The target is a DUF6984 domain-containing protein from Flavobacteriaceae.

Target sequence: MRPLKQIELKLLQRLTNSQFDIPQMVREINDEGMGSISFDLEGSQSRKRQIVSAEYIDKDGVLIDIELTCDNNDKLFELDFWKVDFSPLISFPTFKSLKIKTPNNENT

Starting nanobody, numbered sequentially along the chain: EVQLVESGGGLVQPGRSLTLSCAASGFTSSPHWMGWYRQAPGKQRELVAAIIGSSPYYADSVKGRFTISRDNAKNSIYLQMNSLRPEDTALYYCAAANFYSKEIYWGQGTQVTVSS

The predicted pose of the binder on its target:
Amino acid sequence: MRPLKQIELKLLQRLTNSQFDIPQMVREINDEGMGSISFDLEGSQSRKRQIVSAEYIDKDGVLIDIELTCDNNDKLFELDFWKVDFSPLISFPTFKSLKIKTPNNENT
Amino acid sequence: EVQLVESGGGLVQPGRSLTLSCAASGFTSSPHWMGWYRQAPGKQRELVAAIIGSSPYYADSVKGRFTISRDNAKNSIYLQMNSLRPEDTALYYCAAANFYSKEIYWGQGTQVTVSS
């Protein structure tokens, strides 16, 4: 458990567009350095849907899938990074560096 | 239990085509992320192609020759490999991510050998 970093907050402010409260505390997800975080500090909630889906090309040219989700109480749940070669995140994205996609909630 | 089963590998001549299939079972919901990786003898495993939802991504070495596709009804992905070259010879693995647990699942692999 740790405070949200300023660079994470800046990204989340743009991604949420004031539609969700952004908690001050997060839990790091053990994803071997891909940078995912959870807002469900106690592990007591479940994922409802994807709010924002985006793509980002890391500094090594490798694609990262980015998913922001909410829980069944319509609060932020996770900000997930999925780097397609499973290597660690090199550079944290800014909002301008993202290609925003339509969320696919058929699989949630 | 989660299972990924690859099929479609074989021995083919250079310039020919193969289609690989990967069927996923045991996921509580369809995996968001699936992909193909390959490993040649003495080399590290490398990404070939991935599909995230419906969006494909390809390694530079296979762009224009390989196509990844997904069949949501069968919970399966495919790799159409055209214009095969000897350097495409490798053990090809299917991978999928469990969206909820962040675990990566791997199949046992299917061998592709391109030789005259």

Every structure described here, and every gain, loss or lack of change in binding, is a computational estimate rather than a measurement.

The thing to know about Y100D, in the nanobody's CDR3, is that it is predicted to weaken the interaction with the target. Y100 rests against target R47, and aspartate replaces that packing with a salt bridge. The neighbouring binder residue F99 also loses its contact with R47, so the new charge pair may not repay the loss of aromatic surface around the arginine. The starting design is retained.

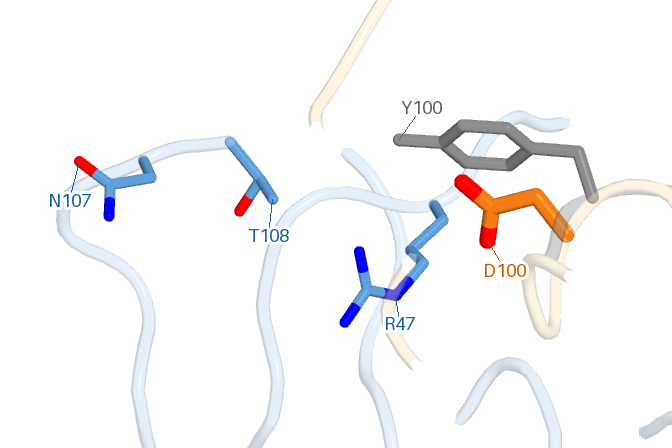
Y100D beside target R47, N107 and T108, with the old side chain in gray, the new one in orange and target residues in blue. Here and below, any dashes link polar atoms that lie close in one sampled model; only those that persist from model to model count as bonds in the text.

The design combining S30L, S55D, K102I and I104F is predicted to be strongly affinity-lowering. It cannot be placed reliably on the target, so only the old contacts offer clues. Binder K102 makes a salt bridge with target D80 and hydrogen bonds to target S36 and the F81 backbone, none of which an isoleucine side chain can supply. This is a plausible cause, but any of the four substitutions could contribute, and none is kept.

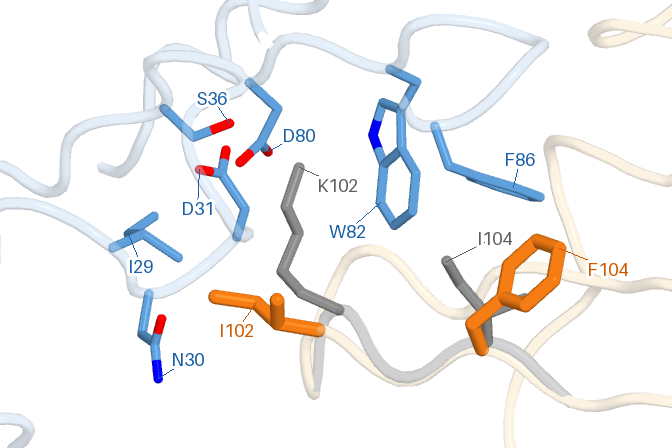
K102I and I104F laid onto the earlier design's pose, near target D31, S36, D80, W82 and F86.

With I104L alone, modelled affinity for the target increases greatly. Both isomers pack against target F86 from this CDR3 position, but leucine branches farther from the backbone and may fit the ring better. Other contacts shift too. Binder H32 gains packing against target E67 and W82, and binder W33 gains a hydrogen bond to the backbone of target V84. Meanwhile, binder Y37 releases V84 and F86, and binder K102 leaves target I29. This becomes the best design so far.

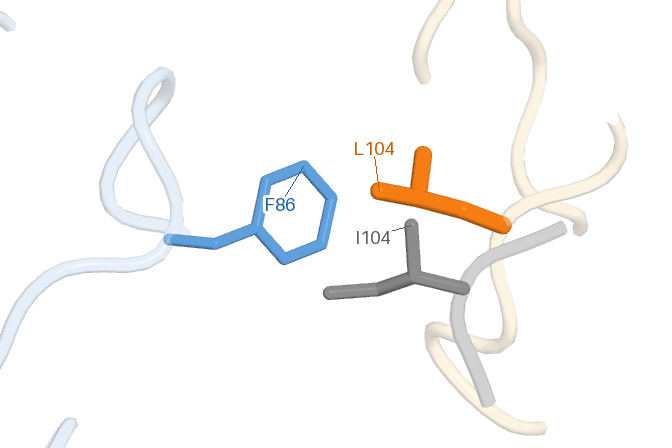
I104L beside target F86.

Adding N98I, also in CDR3, is expected to strengthen the interaction. Asparagine and isoleucine both only graze target W82, so direct contact does not explain the gain. Binder K102 now packs against target F86, which may reflect a change in how the loop sits. N98I is carried forward with I104L.

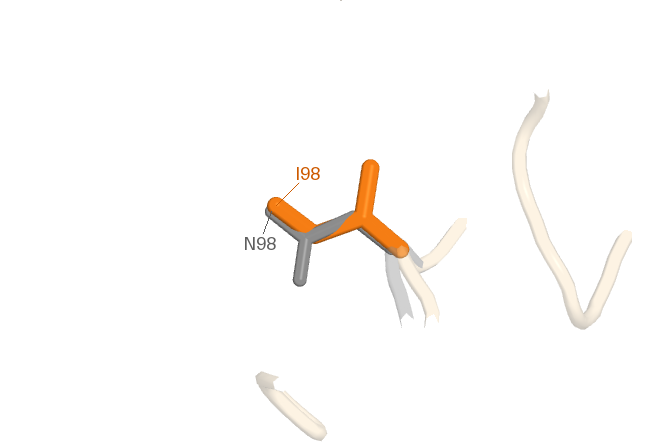
N98I, with no target residue close enough to be drawn.

The design carrying W33G, P56I, Y100E and S101D is computed to be sharply affinity-lowering. In CDR1, W33 lies against target W82, V84 and F86 and hydrogen-bonds to the V84 backbone, whereas glycine makes no lasting contact. The other three positions have little contact with the target before or after. Removing a large ring from a hydrophobic patch is the likeliest explanation, although W33G is not tested alone. All four substitutions are dropped.

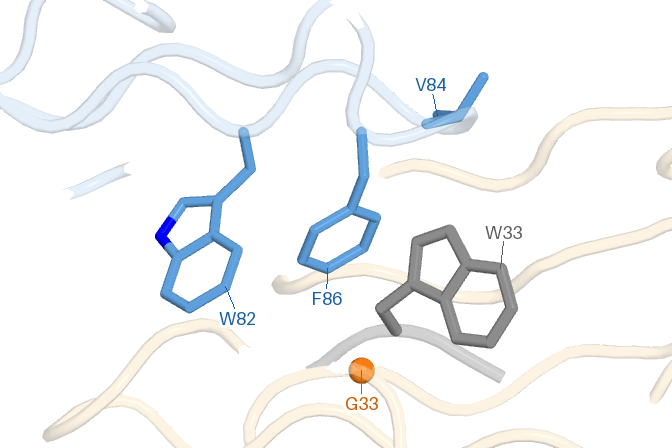
W33G with target W82, V84 and F86.

When S101D is made by itself, predicted affinity decreases. Serine and aspartate at this CDR3 position both just brush target W82, and the contacts leave the loss unexplained. The result does suggest that W33G need not account for the whole of the preceding decline. Serine stays.

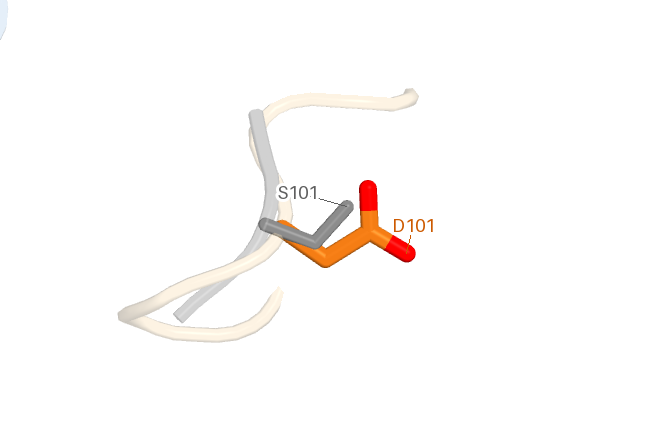
S101D, with no target residue near enough to appear.

The point about S54T, in CDR2, is that it leaves the modelled interaction about the same. Neither small hydroxyl side chain holds a steady contact with the target, so the extra methyl group appears to have little to act on. The best design so far keeps S54.

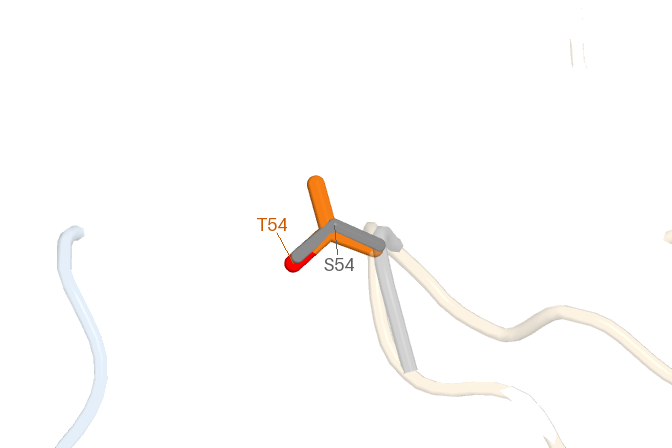
S54T, with no target residue within drawing range.

The I52N design is predicted to have much lower affinity. This CDR2 isoleucine sits against target D65, W82 and V84, and with asparagine the nanobody has no dependable bound arrangement. The two side chains are similar in size, which suggests that nonpolar character matters here: an amide is costly to withdraw from water and place beside tryptophan and valine. I52 is retained.

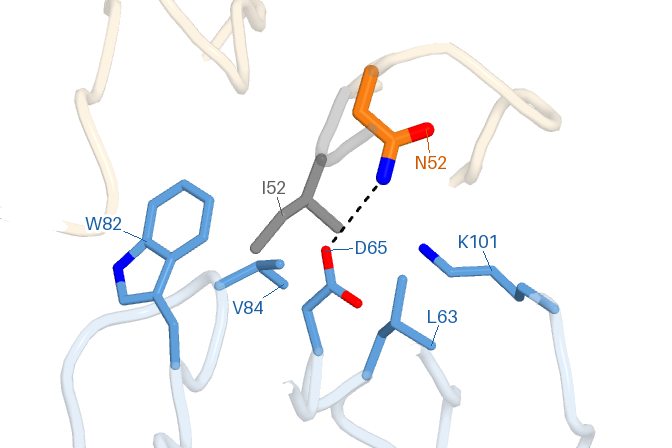
I52N among target L63, D65, W82, V84 and K101.

The Y57M design's computed affinity falls steeply. Tyrosine at this CDR2 position covers target V62, L63 and V84, while methionine reaches the two valines but loses L63. Hydrophobicity alone seems insufficient, perhaps because a broad, rigid ring spans this surface better than a flexible chain. Y57 stays.

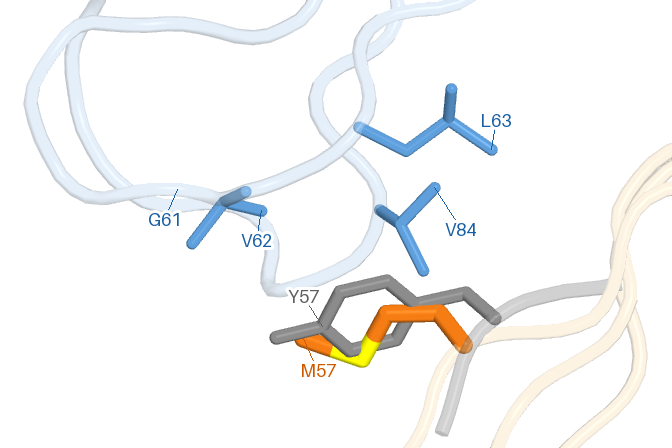
Y57M against target G61, V62, L63 and V84.

Taken together, S30Q, S55W, F99T and L104Y are predicted to weaken the interaction greatly. No trustworthy pose emerges, so the new contacts are unknown. Beforehand, binder S55 hydrogen-bonds to target E55, binder F99 lies across target R47, Q50, E67 and T69, and binder L104 meets target F86. Binder S30 only skims target N107. Crowding at positions 55 and 104 or lost surface at 99 could each do harm, but their effects cannot be separated. The set is discarded.

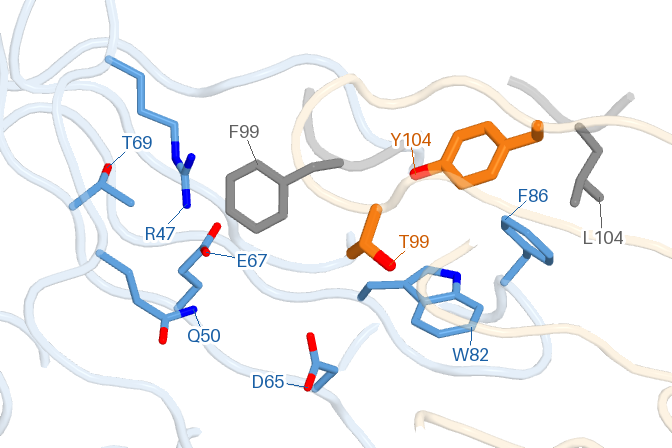
F99T and L104Y with target residues including R47, Q50, E67, T69 and F86.

On its own, S55L is modelled as strongly affinity-lowering. In CDR2, serine's hydrogen bond to target E55 gives way to leucine packing against target E55 and L63. Contacts appear elsewhere, including a hydrogen bond from binder N72 to target E106, but binder W33, Y57 and F99 lose packing against target V84, V62 and T69, respectively. A bulky nonpolar group probably suits the carboxylate poorly and displaces other parts of the interface. S55 is kept.

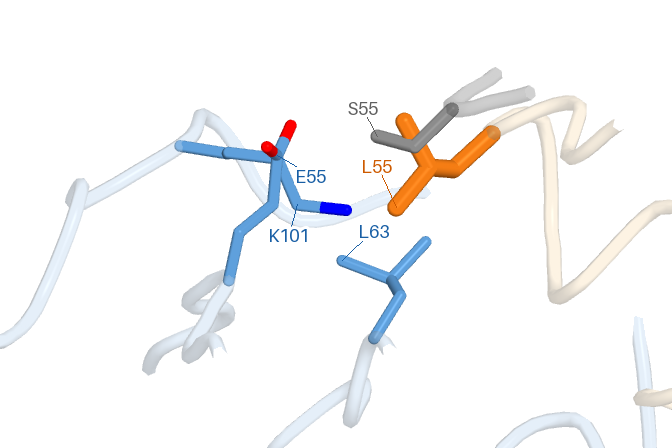
S55L near target E55, L63 and K101.

With H32Y, S54T, P56I and Y100D together, predicted affinity increases. In CDR1, Y32 preserves histidine's hydrogen bond to target D65 and its packing against target W82. The longer side chain also hydrogen-bonds to target E67 and lies against target D65, N107 and T108. Binder T54 now touches target N104, and binder D100 forms a salt bridge with target R47, while I56, like the proline before it, hardly meets target L63. Binder S55 gains a hydrogen bond to target K101, although binder I52, Y57 and F99 each give up some packing.

The wider reach of Y32 is an attractive explanation, since S54T alone is about neutral and Y100D alone is unfavorable in earlier designs. However, neither H32Y nor P56I is isolated, and a substitution can behave differently among new neighbours. The credit belongs to the group, and all four enter the best design so far.

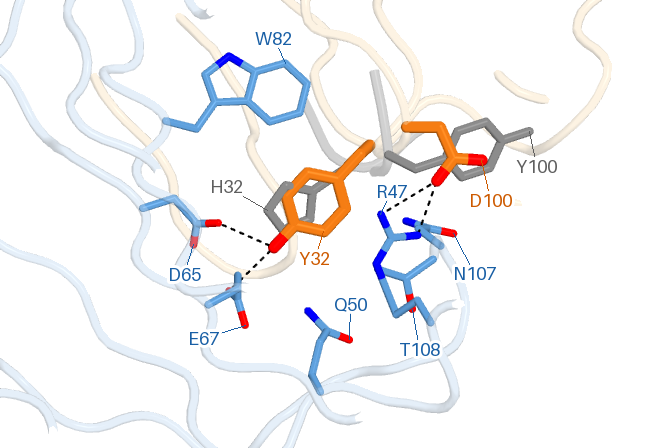
H32Y and Y100D with target residues including R47, D65, E67, W82, N107 and T108.

The thing to know about W33Y is that it leaves the predicted interaction essentially unchanged. Tyrosine reproduces tryptophan's packing against target W82, V84 and F86, along with the hydrogen bond to the V84 backbone. Binder F99 and K102 shed some contacts without evident net cost. An aromatic ring bearing a hydrogen-bond donor seems to be enough here, but with no clear gain, W33 remains.

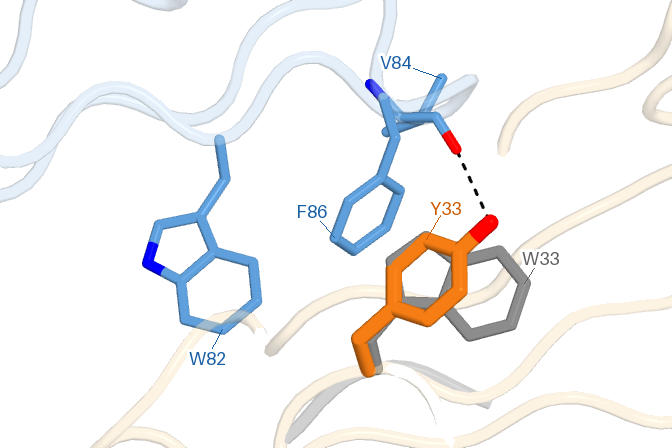
W33Y beside target W82, V84 and F86.

The F99P design is computed to bind far more weakly. In CDR3, phenylalanine rests against target R47, E67 and T108, whereas proline only grazes target W82. The salt bridge between binder D100 and R47 also disappears, though binder A97 gains contact with target F86. Proline removes the aromatic surface and restricts the backbone, so it may also pull its neighbour out of position. F99 is retained.

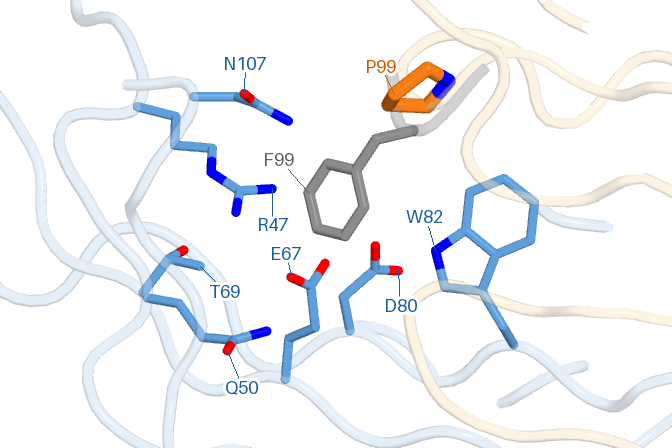
F99P with target residues including R47, Q50, E67, T69 and W82.

The T54R design's expected affinity is roughly maintained. Threonine touches only target N104, while arginine packs along target T102, P103 and N104 and hydrogen-bonds to the backbone of the first two. Binder Y32 also gains a hydrogen bond to target Q50. The added contacts bring no clear benefit, possibly because ordering and desolvating a long, charged side chain offsets them. T54 stays.

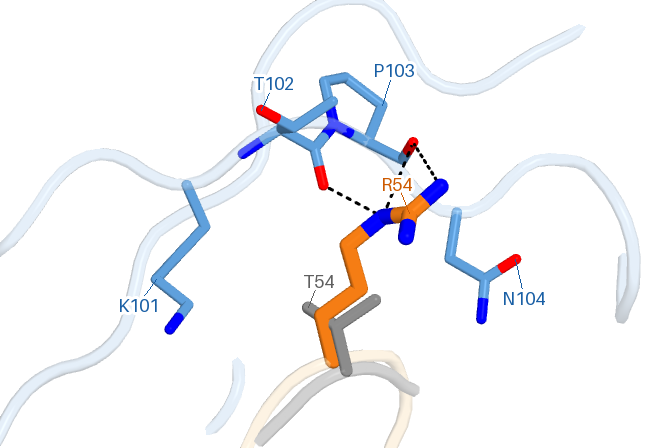
T54R alongside target K101, T102, P103 and N104.

S30G, in CDR1, has little effect on the modelled interaction. Serine and glycine both make only glancing contact with target N107, although the backbone of binder P31 gains a hydrogen bond to that residue. The serine side chain appears to contribute little, and the substitution is not adopted.

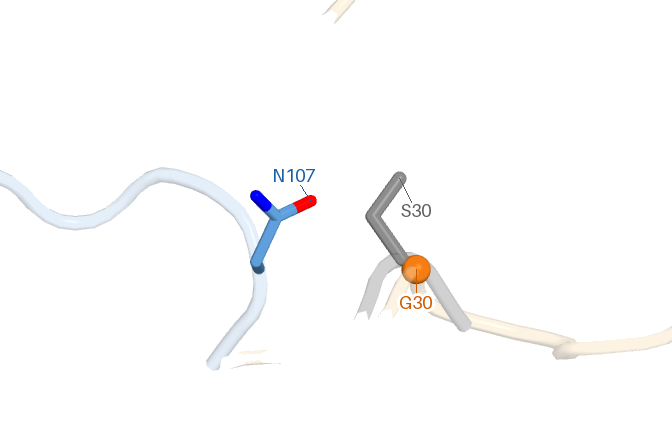
S30G near target N107.

The best design overall carries H32Y, S54T, P56I, N98I, Y100D and I104L. It is predicted to bind far better than the starting nanobody, and its interface is modelled with confidence.

Final sequence: EVQLVESGGGLVQPGRSLTLSCAASGFTSSPYWMGWYRQAPGKQRELVAAIIGTSIYYADSVKGRFTISRDNAKNSIYLQMNSLRPEDTALYYCAAAIFDSKELYWGQGTQVTVSS

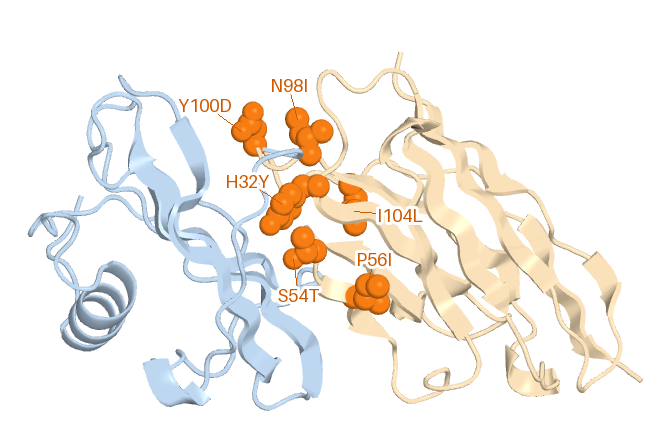
The whole final complex, with the target in pale blue, the binder in pale orange and the side chains that differ from the start as orange spheres.

The predictions favor a binder that covers the target's hydrophobic W82, V84, F86 and L63 with side chains of the right shape. On the binder, this means tryptophan or tyrosine at 33, nonpolar isoleucine at 52, tyrosine rather than methionine at 57, and leucine rather than isoleucine at 104. Isoleucine is also preferred to asparagine at 98, despite having little direct contact.

Around that patch, the favored design matches the target's polar groups. Binder S55 offers a small hydroxyl to target E55 and K101, binder K102 pairs with target D31 and D80, and binder F99 lays a ring against target R47 and E67. Binder Y32 hydrogen-bonds to target D65 and E67, though support for Y32 and K102 comes only from combined substitutions. Binder positions 30 and 54 tolerate the single substitutions tried.

The predictions argue against asparagine at 52, leucine at 55, proline at 99 and aspartate at 101, and probably against removing the ring at 33. They also give no reason to add polar contacts for their own sake, since neither the salt bridge from D100 nor the hydrogen bonds from R54 improve predicted binding when introduced alone.